Antibody Fv design against the ribosome-associated translation inhibitor RaiA

The target is RaiA from Lentisphaerota, possibly a single domain of it: MEITVSGRHFDVTEQIRQKVIDALTADFADLPLKIISATAVLDVQGNRAIADIVVNIKNLTAKAQVEDFDLYKAIDAAVLKAATQARKYLDKRQHHKNGETLVELEMKNAEKAKAVSEE

The starting heavy (HC) and light (LC) variable domains, each numbered sequentially, are: VH: QVQLKESGPGLVAPSQSLSITCTVSGFSLTSEHVHWVRQPPGKGLEWLGIILNVGIKNYDSALMSRLSISKDNSKSQVFLKMNSLQSTDTAMYYCASDDERTGAALPYWGQGTLVTVSA VL: DVLMTQTPLSLPVSLGDQASISCRSSQILVDINGNSYLEWYLQKPGQSPKLLIYKVSNRASGVPDRFSGSGSGTDFTLKISGVEAEDLGVYYCFQNTYIVGTFGGGTQLEIK

Predicted starting complex, target first:
Amino acid sequence: MEITVSGRHFDVTEQIRQKVIDALTADFADLPLKIISATAVLDVQGNRAIADIVVNIKNLTAKAQVEDFDLYKAIDAAVLKAATQARKYLDKRQHHKNGETLVELEMKNAEKAKAVSEE
Amino acid sequence: QVQLKESGPGLVAPSQSLSITCTVSGFSLTSEHVHWVRQPPGKGLEWLGIILNVGIKNYDSALMSRLSISKDNSKSQVFLKMNSLQSTDTAMYYCASDDERTGAALPYWGQGTLVTVSA
Amino acid sequence: DVLMTQTPLSLPVSLGDQASISCRSSQILVDINGNSYLEWYLQKPGQSPKLLIYKVSNRASGVPDRFSGSGSGTDFTLKISGVEAEDLGVYYCFQNTYIVGTFGGGTQLEIK
Repeated sequence: MEITVSGRHFDVTEQIRQKVIDALTADFADLPLKIISATAVLDVQGNRAIADIVVNIKNLTAKAQVEDFDLYKAIDAAVLKAATQARKYLDKRQHHKNGETLVELEMKNAEKAKAVSEE
Repeated sequence: QVQLKESGPGLVAPSQSLSITCTVSGFSLTSEHVHWVRQPPGKGLEWLGIILNVGIKNYDSALMSRLSISKDNSKSQVFLKMNSLQSTDTAMYYCASDDERTGAALPYWGQGTLVTVSA
Repeated sequence: DVLMTQTPLSLPVSLGDQASISCRSSQILVDINGNSYLEWYLQKPGQSPKLLIYKVSNRASGVPDRFSGSGSGTDFTLKISGVEAEDLGVYYCFQNTYIVGTFGGGTQLEIK
């Protein structure tokens, strides 16, 4: 999993980088998906923090942007929204494939299928 | 009972550095952000910078090359340092904390400390 | 940085009058969620500033009903209905919508 974490207007610390990694790991752990890459762009506006998360999975790009007073809450919420998009994508593909199991769908679609789901 | 109190040097010579300590109580520096504001005698308020709960710092654009904000969470202290002082840096210096519940930036202020830059 | 222009510079009133103070920003004050972080502060002589209004129109705790804020975009107003002696001092608008917070130049409310 390739993870890029950057800050607009500030330098990202290793602690902040690790927070992004931990949130991605926790929220995607139970999904039958492999993250190819993730990009987090973090920002501050006034006294609020913004987390802009892009997660690339085979045949899906999940995106979310959240503003919160607390940077770590913004990161957690944005990662959760991206994971929810991934879950909706899996559910959609299950309906499209006429009763194929989720595992079977993932194995077949790793080679061919393309779908985009965003929130 | 949020309280903030500034402690500074009073009189400083030109070209020297200013160091001010803000001591806080009634909240944790890991939970709330702290701002610095100054007011030259007989003039308006001037925002200097912020240090976020996670340690991210942002400064007024015109002053950023001369300003440094830091903190010690365990001592409940926030520090302002300003280099290369000029007479135009003579001001009352305040620290202030924001309020996560409302999102307001400066609901709680210290009493201020006067710093005079004079030969 | 966002320039905040306050008018008038000085506002003489009689007790009981309505007072109106204008604040204009050089940029539209809207964050990614549609909020404007425009605040009003009162500084009485010899005191630290006190928060009156946050997010354009919300009164801070303990602020009397006679204070009201309004506006959007680049134009914002503080109104005081029935000015009292304790309202005298210098009023500042402050924007905290963007990375660098900025104060207006101040408006001195004083008795005629």

All structures and effects on binding here are a model's predictions, not measurements.

The first mutant changes HC glutamate 32 to serine and HC histidine 33 to asparagine, and is predicted to lower affinity. Glu32 only grazes target Phe69, but His33 rests against target Asn47 and Phe69 and hydrogen bonds to their backbones. Asn33 keeps just a faint contact with Asn47, and Ser32 has no stable partner. Losing the histidine ring is the likelier cause, though the substitutions are not tested separately.

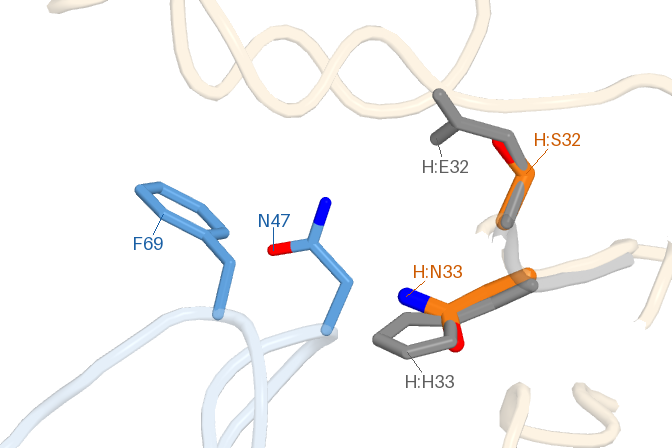
HC histidine 33 to asparagine and glutamate 32 to serine near target Asn47 and Phe69, with old side chains gray, new ones orange and target residues blue. These views use one predicted model apiece and draw its polar contacts as dashes; only those that persist from model to model count as bonds in the text.

With LC isoleucine 99 to arginine, the mutant is computed to bind more strongly than the starting design, and becomes the incumbent. Both residues lie against target His9 and hydrogen bond through their backbone to target Gln45, while arginine gives up a contact with target Val44. A flexible, polar-tipped side chain may suit this spot, but the contacts do not explain the gain.

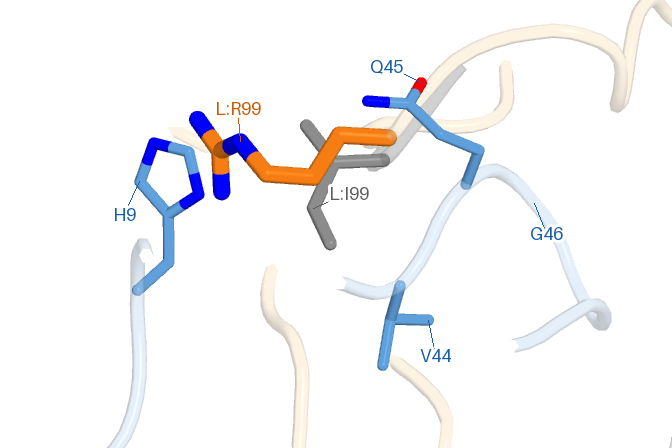
LC isoleucine 99 to arginine, with target His9, Val44, Gln45 and Gly46.

In the presence of LC tyrosine 98 to leucine and LC arginine 99 to tyrosine, predicted binding is greatly diminished. In the incumbent, these neighbors form backbone hydrogen bonds to target Gly46 and Gln45. The mutant cannot be placed reliably on the target, so there are no new contacts to compare.

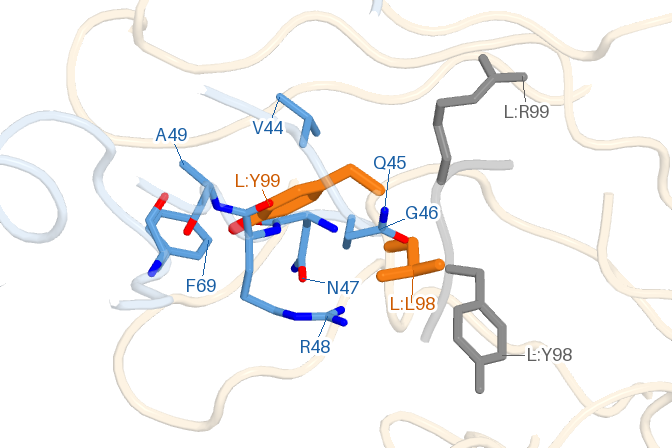
LC tyrosine 98 to leucine and arginine 99 to tyrosine, overlaid on the incumbent's pose near target Val44 to Ala49 and Phe69.

HC leucine 52 to valine with LC isoleucine 32 to leucine gives a predicted hit comparable to the incumbent, which stays. The shorter Val52 nearly loses touch with target Val44, and Leu32 keeps target Gln65 and Glu67 but drops Ile50. HC Asn58 gains a hydrogen bond to the Val44 backbone, which may offset the thinner packing.

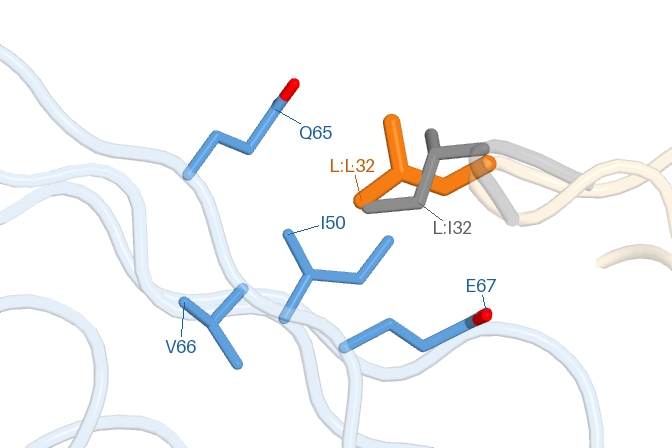
LC isoleucine 32 to leucine, with target Ile50, Gln65, Val66 and Glu67.

The mutant with HC asparagine 53 to histidine and HC valine 54 to methionine is predicted to lower affinity sharply. His53 hydrogen bonds to target Asp70, which Asn53 only brushes in this comparison. However, Val54 sits against both target Leu71 and Tyr72, whereas Met54 reaches only Leu71, and LC Asp31 slips off target Glu67. An added hydrogen bond does not guarantee a better interface.

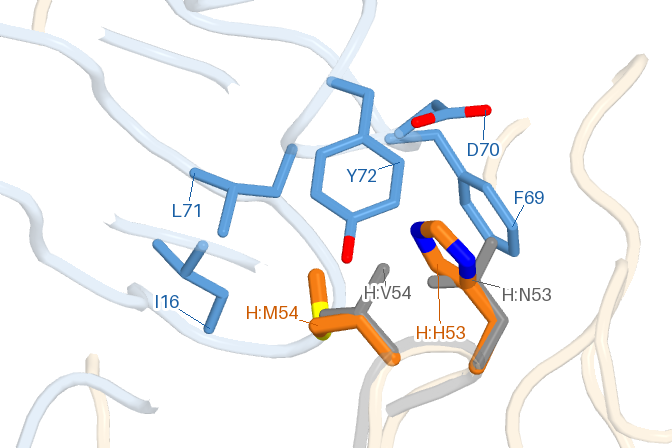
HC asparagine 53 to histidine and valine 54 to methionine, with target Ile16 and Phe69 to Tyr72.

With HC isoleucine 56 to valine and HC aspartate 99 to serine, the mutant is expected to bind about as strongly as the incumbent, and is not kept. Valine, one carbon smaller, retains target Phe10 but loses Ile16. Position 99 only skims target Phe69 either way. The hydrophobic contact at 56 seems to tolerate a little trimming.

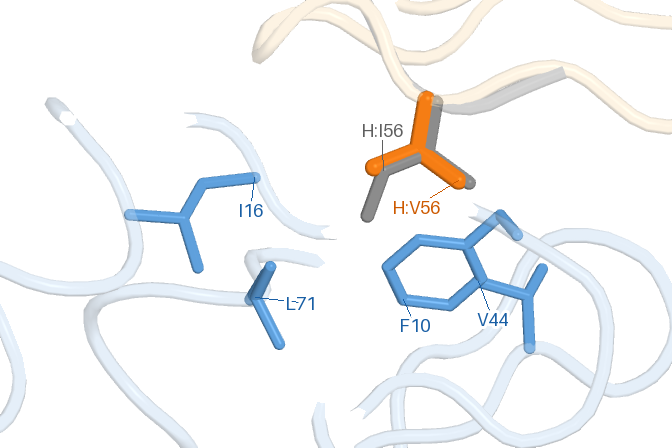
HC isoleucine 56 to valine, with target Phe10, Ile16, Val44 and Leu71.

Under HC valine 54 to phenylalanine and LC tyrosine 98 to glutamine, modelled binding appears diminished. Gln98 preserves the backbone hydrogen bond with target Gly46, while Phe54 touches target Leu71 but loses Tyr72. A larger hydrophobic side chain again covers less of this patch, suggesting that shape matters, although the glutamine may share the blame.

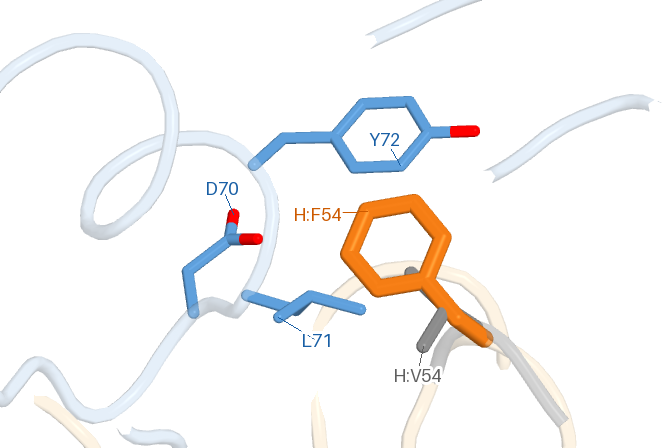
HC valine 54 to phenylalanine, with target Asp70, Leu71 and Tyr72.

LC tyrosine 98 to histidine alone gives a comparable predicted hit, and the incumbent stands. Both residues meet target Gly46 backbone to backbone. Such a bond needs no particular side chain, which probably explains why one ring can replace another.

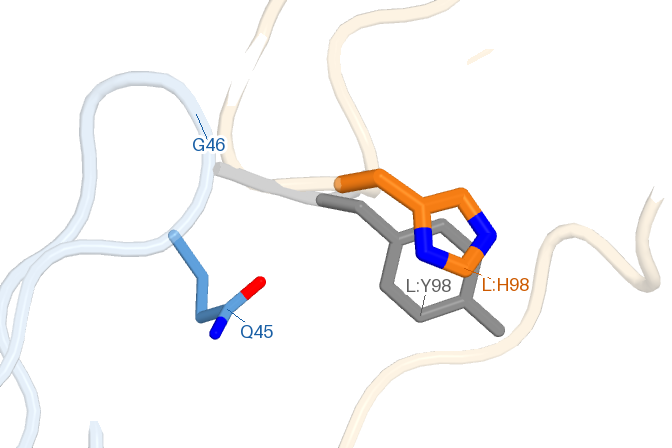
LC tyrosine 98 to histidine, with target Gln45 and Gly46.

HC valine 54 to glycine with LC tyrosine 37 to asparagine is predicted to reduce affinity greatly. Asn37 still contacts target Arg48, as the tyrosine does. Glycine has no side chain to cover target Leu71 and Tyr72, and HC Ile56 picks up only Leu71. Uncovering this patch plausibly costs much, though the smaller residue at LC 37 may contribute.

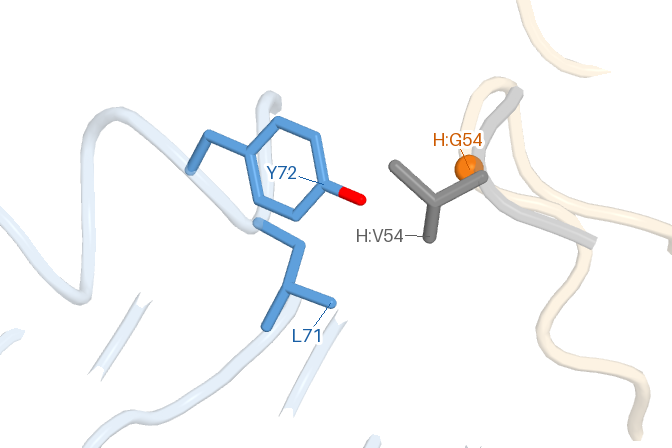
HC valine 54 to glycine, with target Leu71 and Tyr72.

With HC valine 54 to lysine and HC aspartate 98 to glutamine, the mutant is computed to bind far less strongly than the incumbent. Lys54 keeps target Tyr72 but loses Leu71, and brings a charge to a hydrophobic patch. Gln98 still hydrogen bonds to target Asn47 but leaves target Phe69, as does HC His33, while LC Tyr37 gains that contact. Either substitution could be responsible.

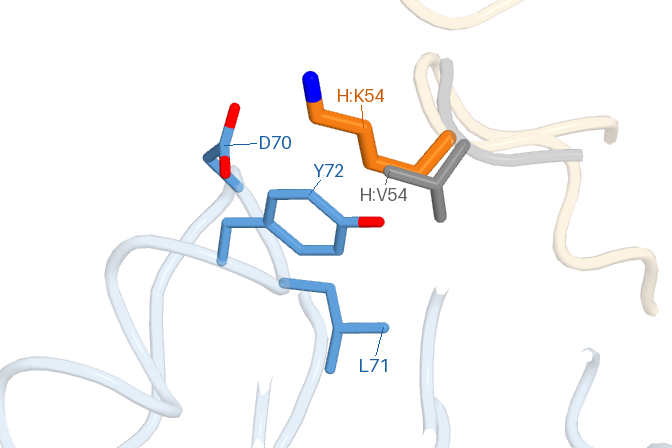
HC valine 54 to lysine, with target Asp70, Leu71 and Tyr72.

In the presence of LC threonine 97 to leucine, predicted binding falls steeply. Thr97 hydrogen bonds through its backbone to target Arg48, and the mutant yields no trustworthy pose. Leucine has the same backbone atoms, so the small, polar threonine may be needed to shape the loop that presents them.

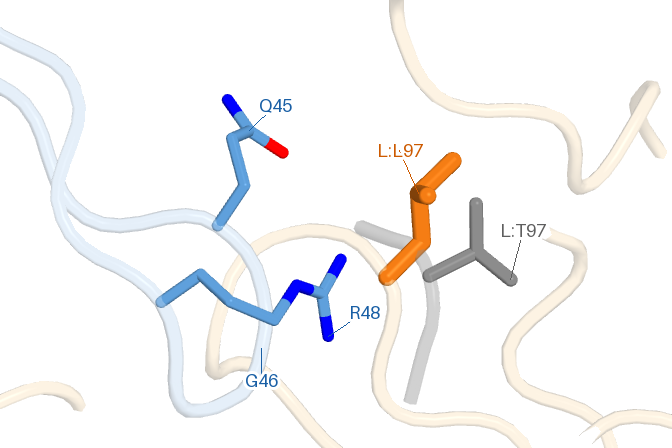
LC threonine 97 to leucine, overlaid on the incumbent's pose near target Gln45, Gly46 and Arg48.

HC aspartate 99 to methionine with LC arginine 99 to histidine gives a weaker predicted hit than the incumbent. LC His99 keeps arginine's contacts with target His9 and Gln45, and HC Met99 loses only a glancing touch on target Phe69. Elsewhere, HC Gly103 loses its backbone hydrogen bond to target Asn47 and LC Asp31 leaves target Glu67, so the cost may be indirect.

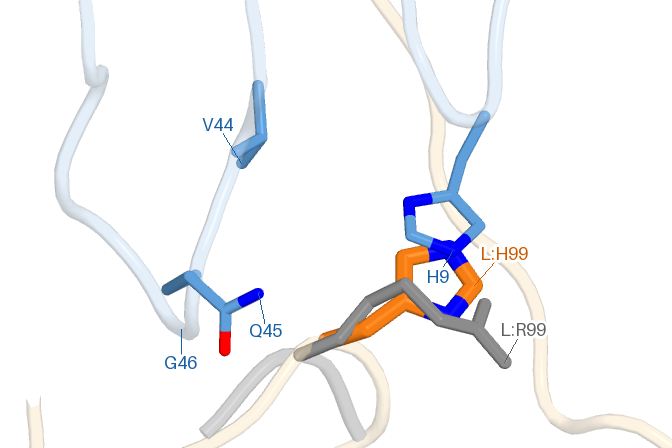
LC arginine 99 to histidine, with target His9, Val44, Gln45 and Gly46.

HC glutamate 100 to aspartate is predicted to preserve affinity, and is not adopted. Glu100 lies against target Phe69 and forms a salt bridge with target Lys73, but is also close to the negative target Asp68. The shorter aspartate keeps only Phe69, so the lost attraction and lost repulsion may cancel.

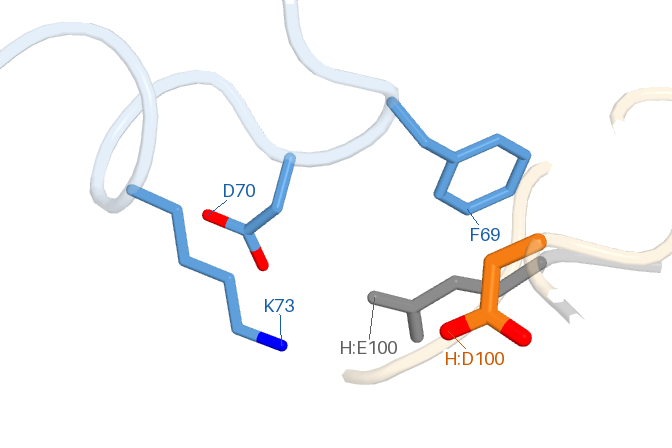
HC glutamate 100 to aspartate, with target Phe69, Asp70 and Lys73.

With HC glutamate 100 to asparagine, the mutant is expected to bind about as well as the incumbent, which remains. The neutral asparagine also keeps target Phe69 and gives up both charge interactions. Together with the aspartate result, this suggests that the salt bridge brings little net benefit.

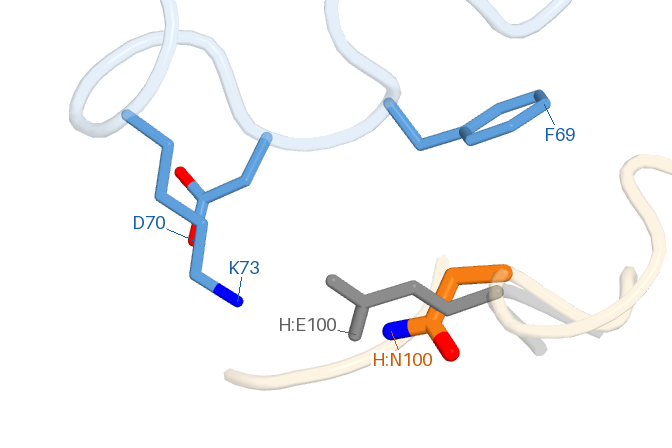
HC glutamate 100 to asparagine, with target Phe69, Asp70 and Lys73.

With LC arginine 99 to tyrosine alone, modelled binding is greatly diminished. No dependable pose replaces arginine's contacts with target His9 and Gln45. This substitution therefore suffices to account for the earlier drop when it accompanies LC Leu98. Perhaps the large, rigid ring cannot fit where isoleucine, arginine and the smaller histidine can.

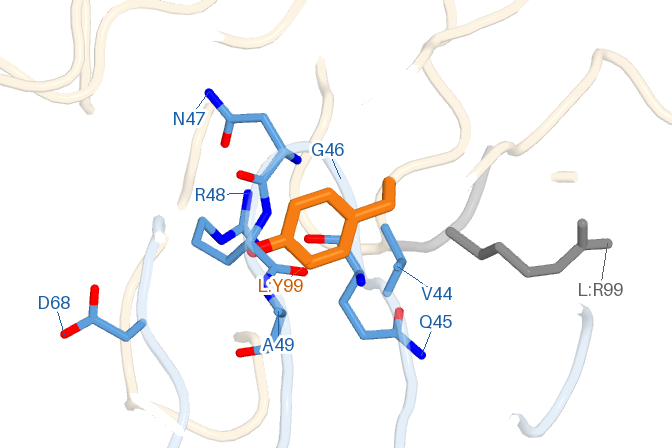
LC arginine 99 to tyrosine, overlaid on the incumbent's pose near target Val44 to Ala49 and Asp68.

HC aspartate 98 to serine with LC glycine 101 to methionine gives a stronger predicted hit, and becomes the incumbent. Ser98 keeps target Phe69 but gives up aspartate's hydrogen bond to target Asn47. Met101 reaches target Gly46, where glycine has no lasting contact. LC Asn96 shifts its packing from Gly46 to Asn47, and the HC Ala104 backbone gains a hydrogen bond to Asn47. The pair seems to tighten the fit around this target loop, but neither substitution can be credited alone.

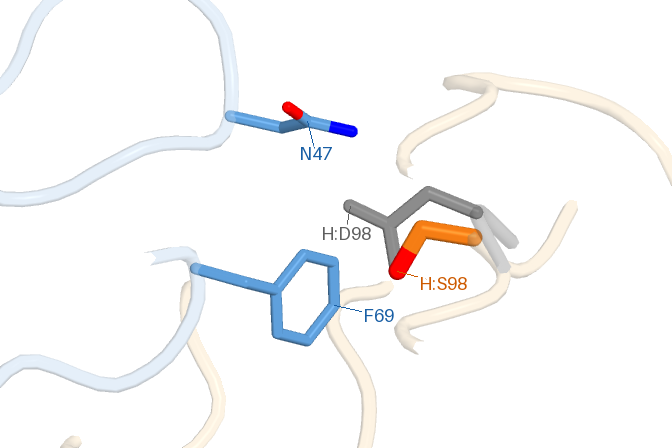
HC aspartate 98 to serine, with target Asn47 and Phe69.

HC glycine 103 to serine with LC aspartate 31 to glycine is predicted to preserve affinity, leaving the incumbent in place. Ser103 retains the backbone hydrogen bond to target Asn47. Gly31 loses a salt bridge to target Arg48 but also escapes the like charge of target Glu67, to which LC Tyr37 now hydrogen bonds. These effects may balance.

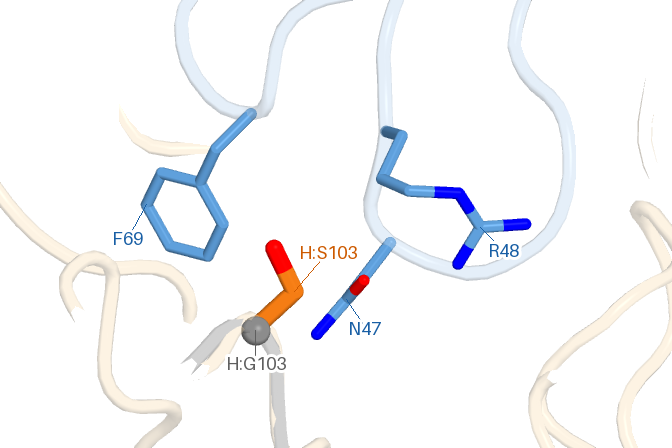
HC glycine 103 to serine, with target Asn47, Arg48 and Phe69.

The best design overall carries LC isoleucine 99 to arginine, HC aspartate 98 to serine and LC glycine 101 to methionine. It is predicted to bind far better than the start, with a confidently modelled interface: VH: QVQLKESGPGLVAPSQSLSITCTVSGFSLTSEHVHWVRQPPGKGLEWLGIILNVGIKNYDSALMSRLSISKDNSKSQVFLKMNSLQSTDTAMYYCASSDERTGAALPYWGQGTLVTVSA VL: DVLMTQTPLSLPVSLGDQASISCRSSQILVDINGNSYLEWYLQKPGQSPKLLIYKVSNRASGVPDRFSGSGSGTDFTLKISGVEAEDLGVYYCFQNTYRVMTFGGGTQLEIK

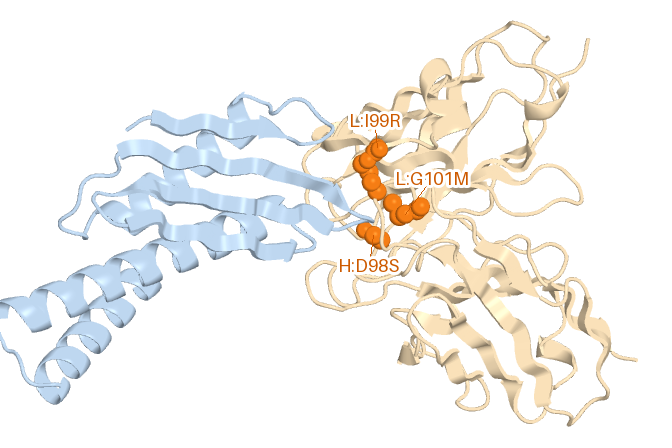
The final complex, with the target pale blue, the binder pale orange and side chains that differ from the start as orange spheres.

The predictions favor a binder that grips target Gln45 to Arg48, largely through backbone hydrogen bonds from LC 96 to 99 and HC 103 and 104. In that LC loop they favor threonine at 97, tyrosine or histidine at 98, and arginine at 99 beside target His9. Methionine at LC 101 is favored together with serine at HC 98, and histidine at HC 33 spans target Asn47 and Phe69.

The hydrophobic target residues appear to want compact aliphatic partners: valine at HC 54 for Leu71 and Tyr72, and isoleucine or valine at HC 56 for Phe10. Charge seems to matter little at HC 100 and LC 31, where attraction comes with repulsion. The predictions argue against leucine at LC 97 and tyrosine at LC 99. They also caution against replacing HC His33 or Val54, although those positions are only ever changed alongside another.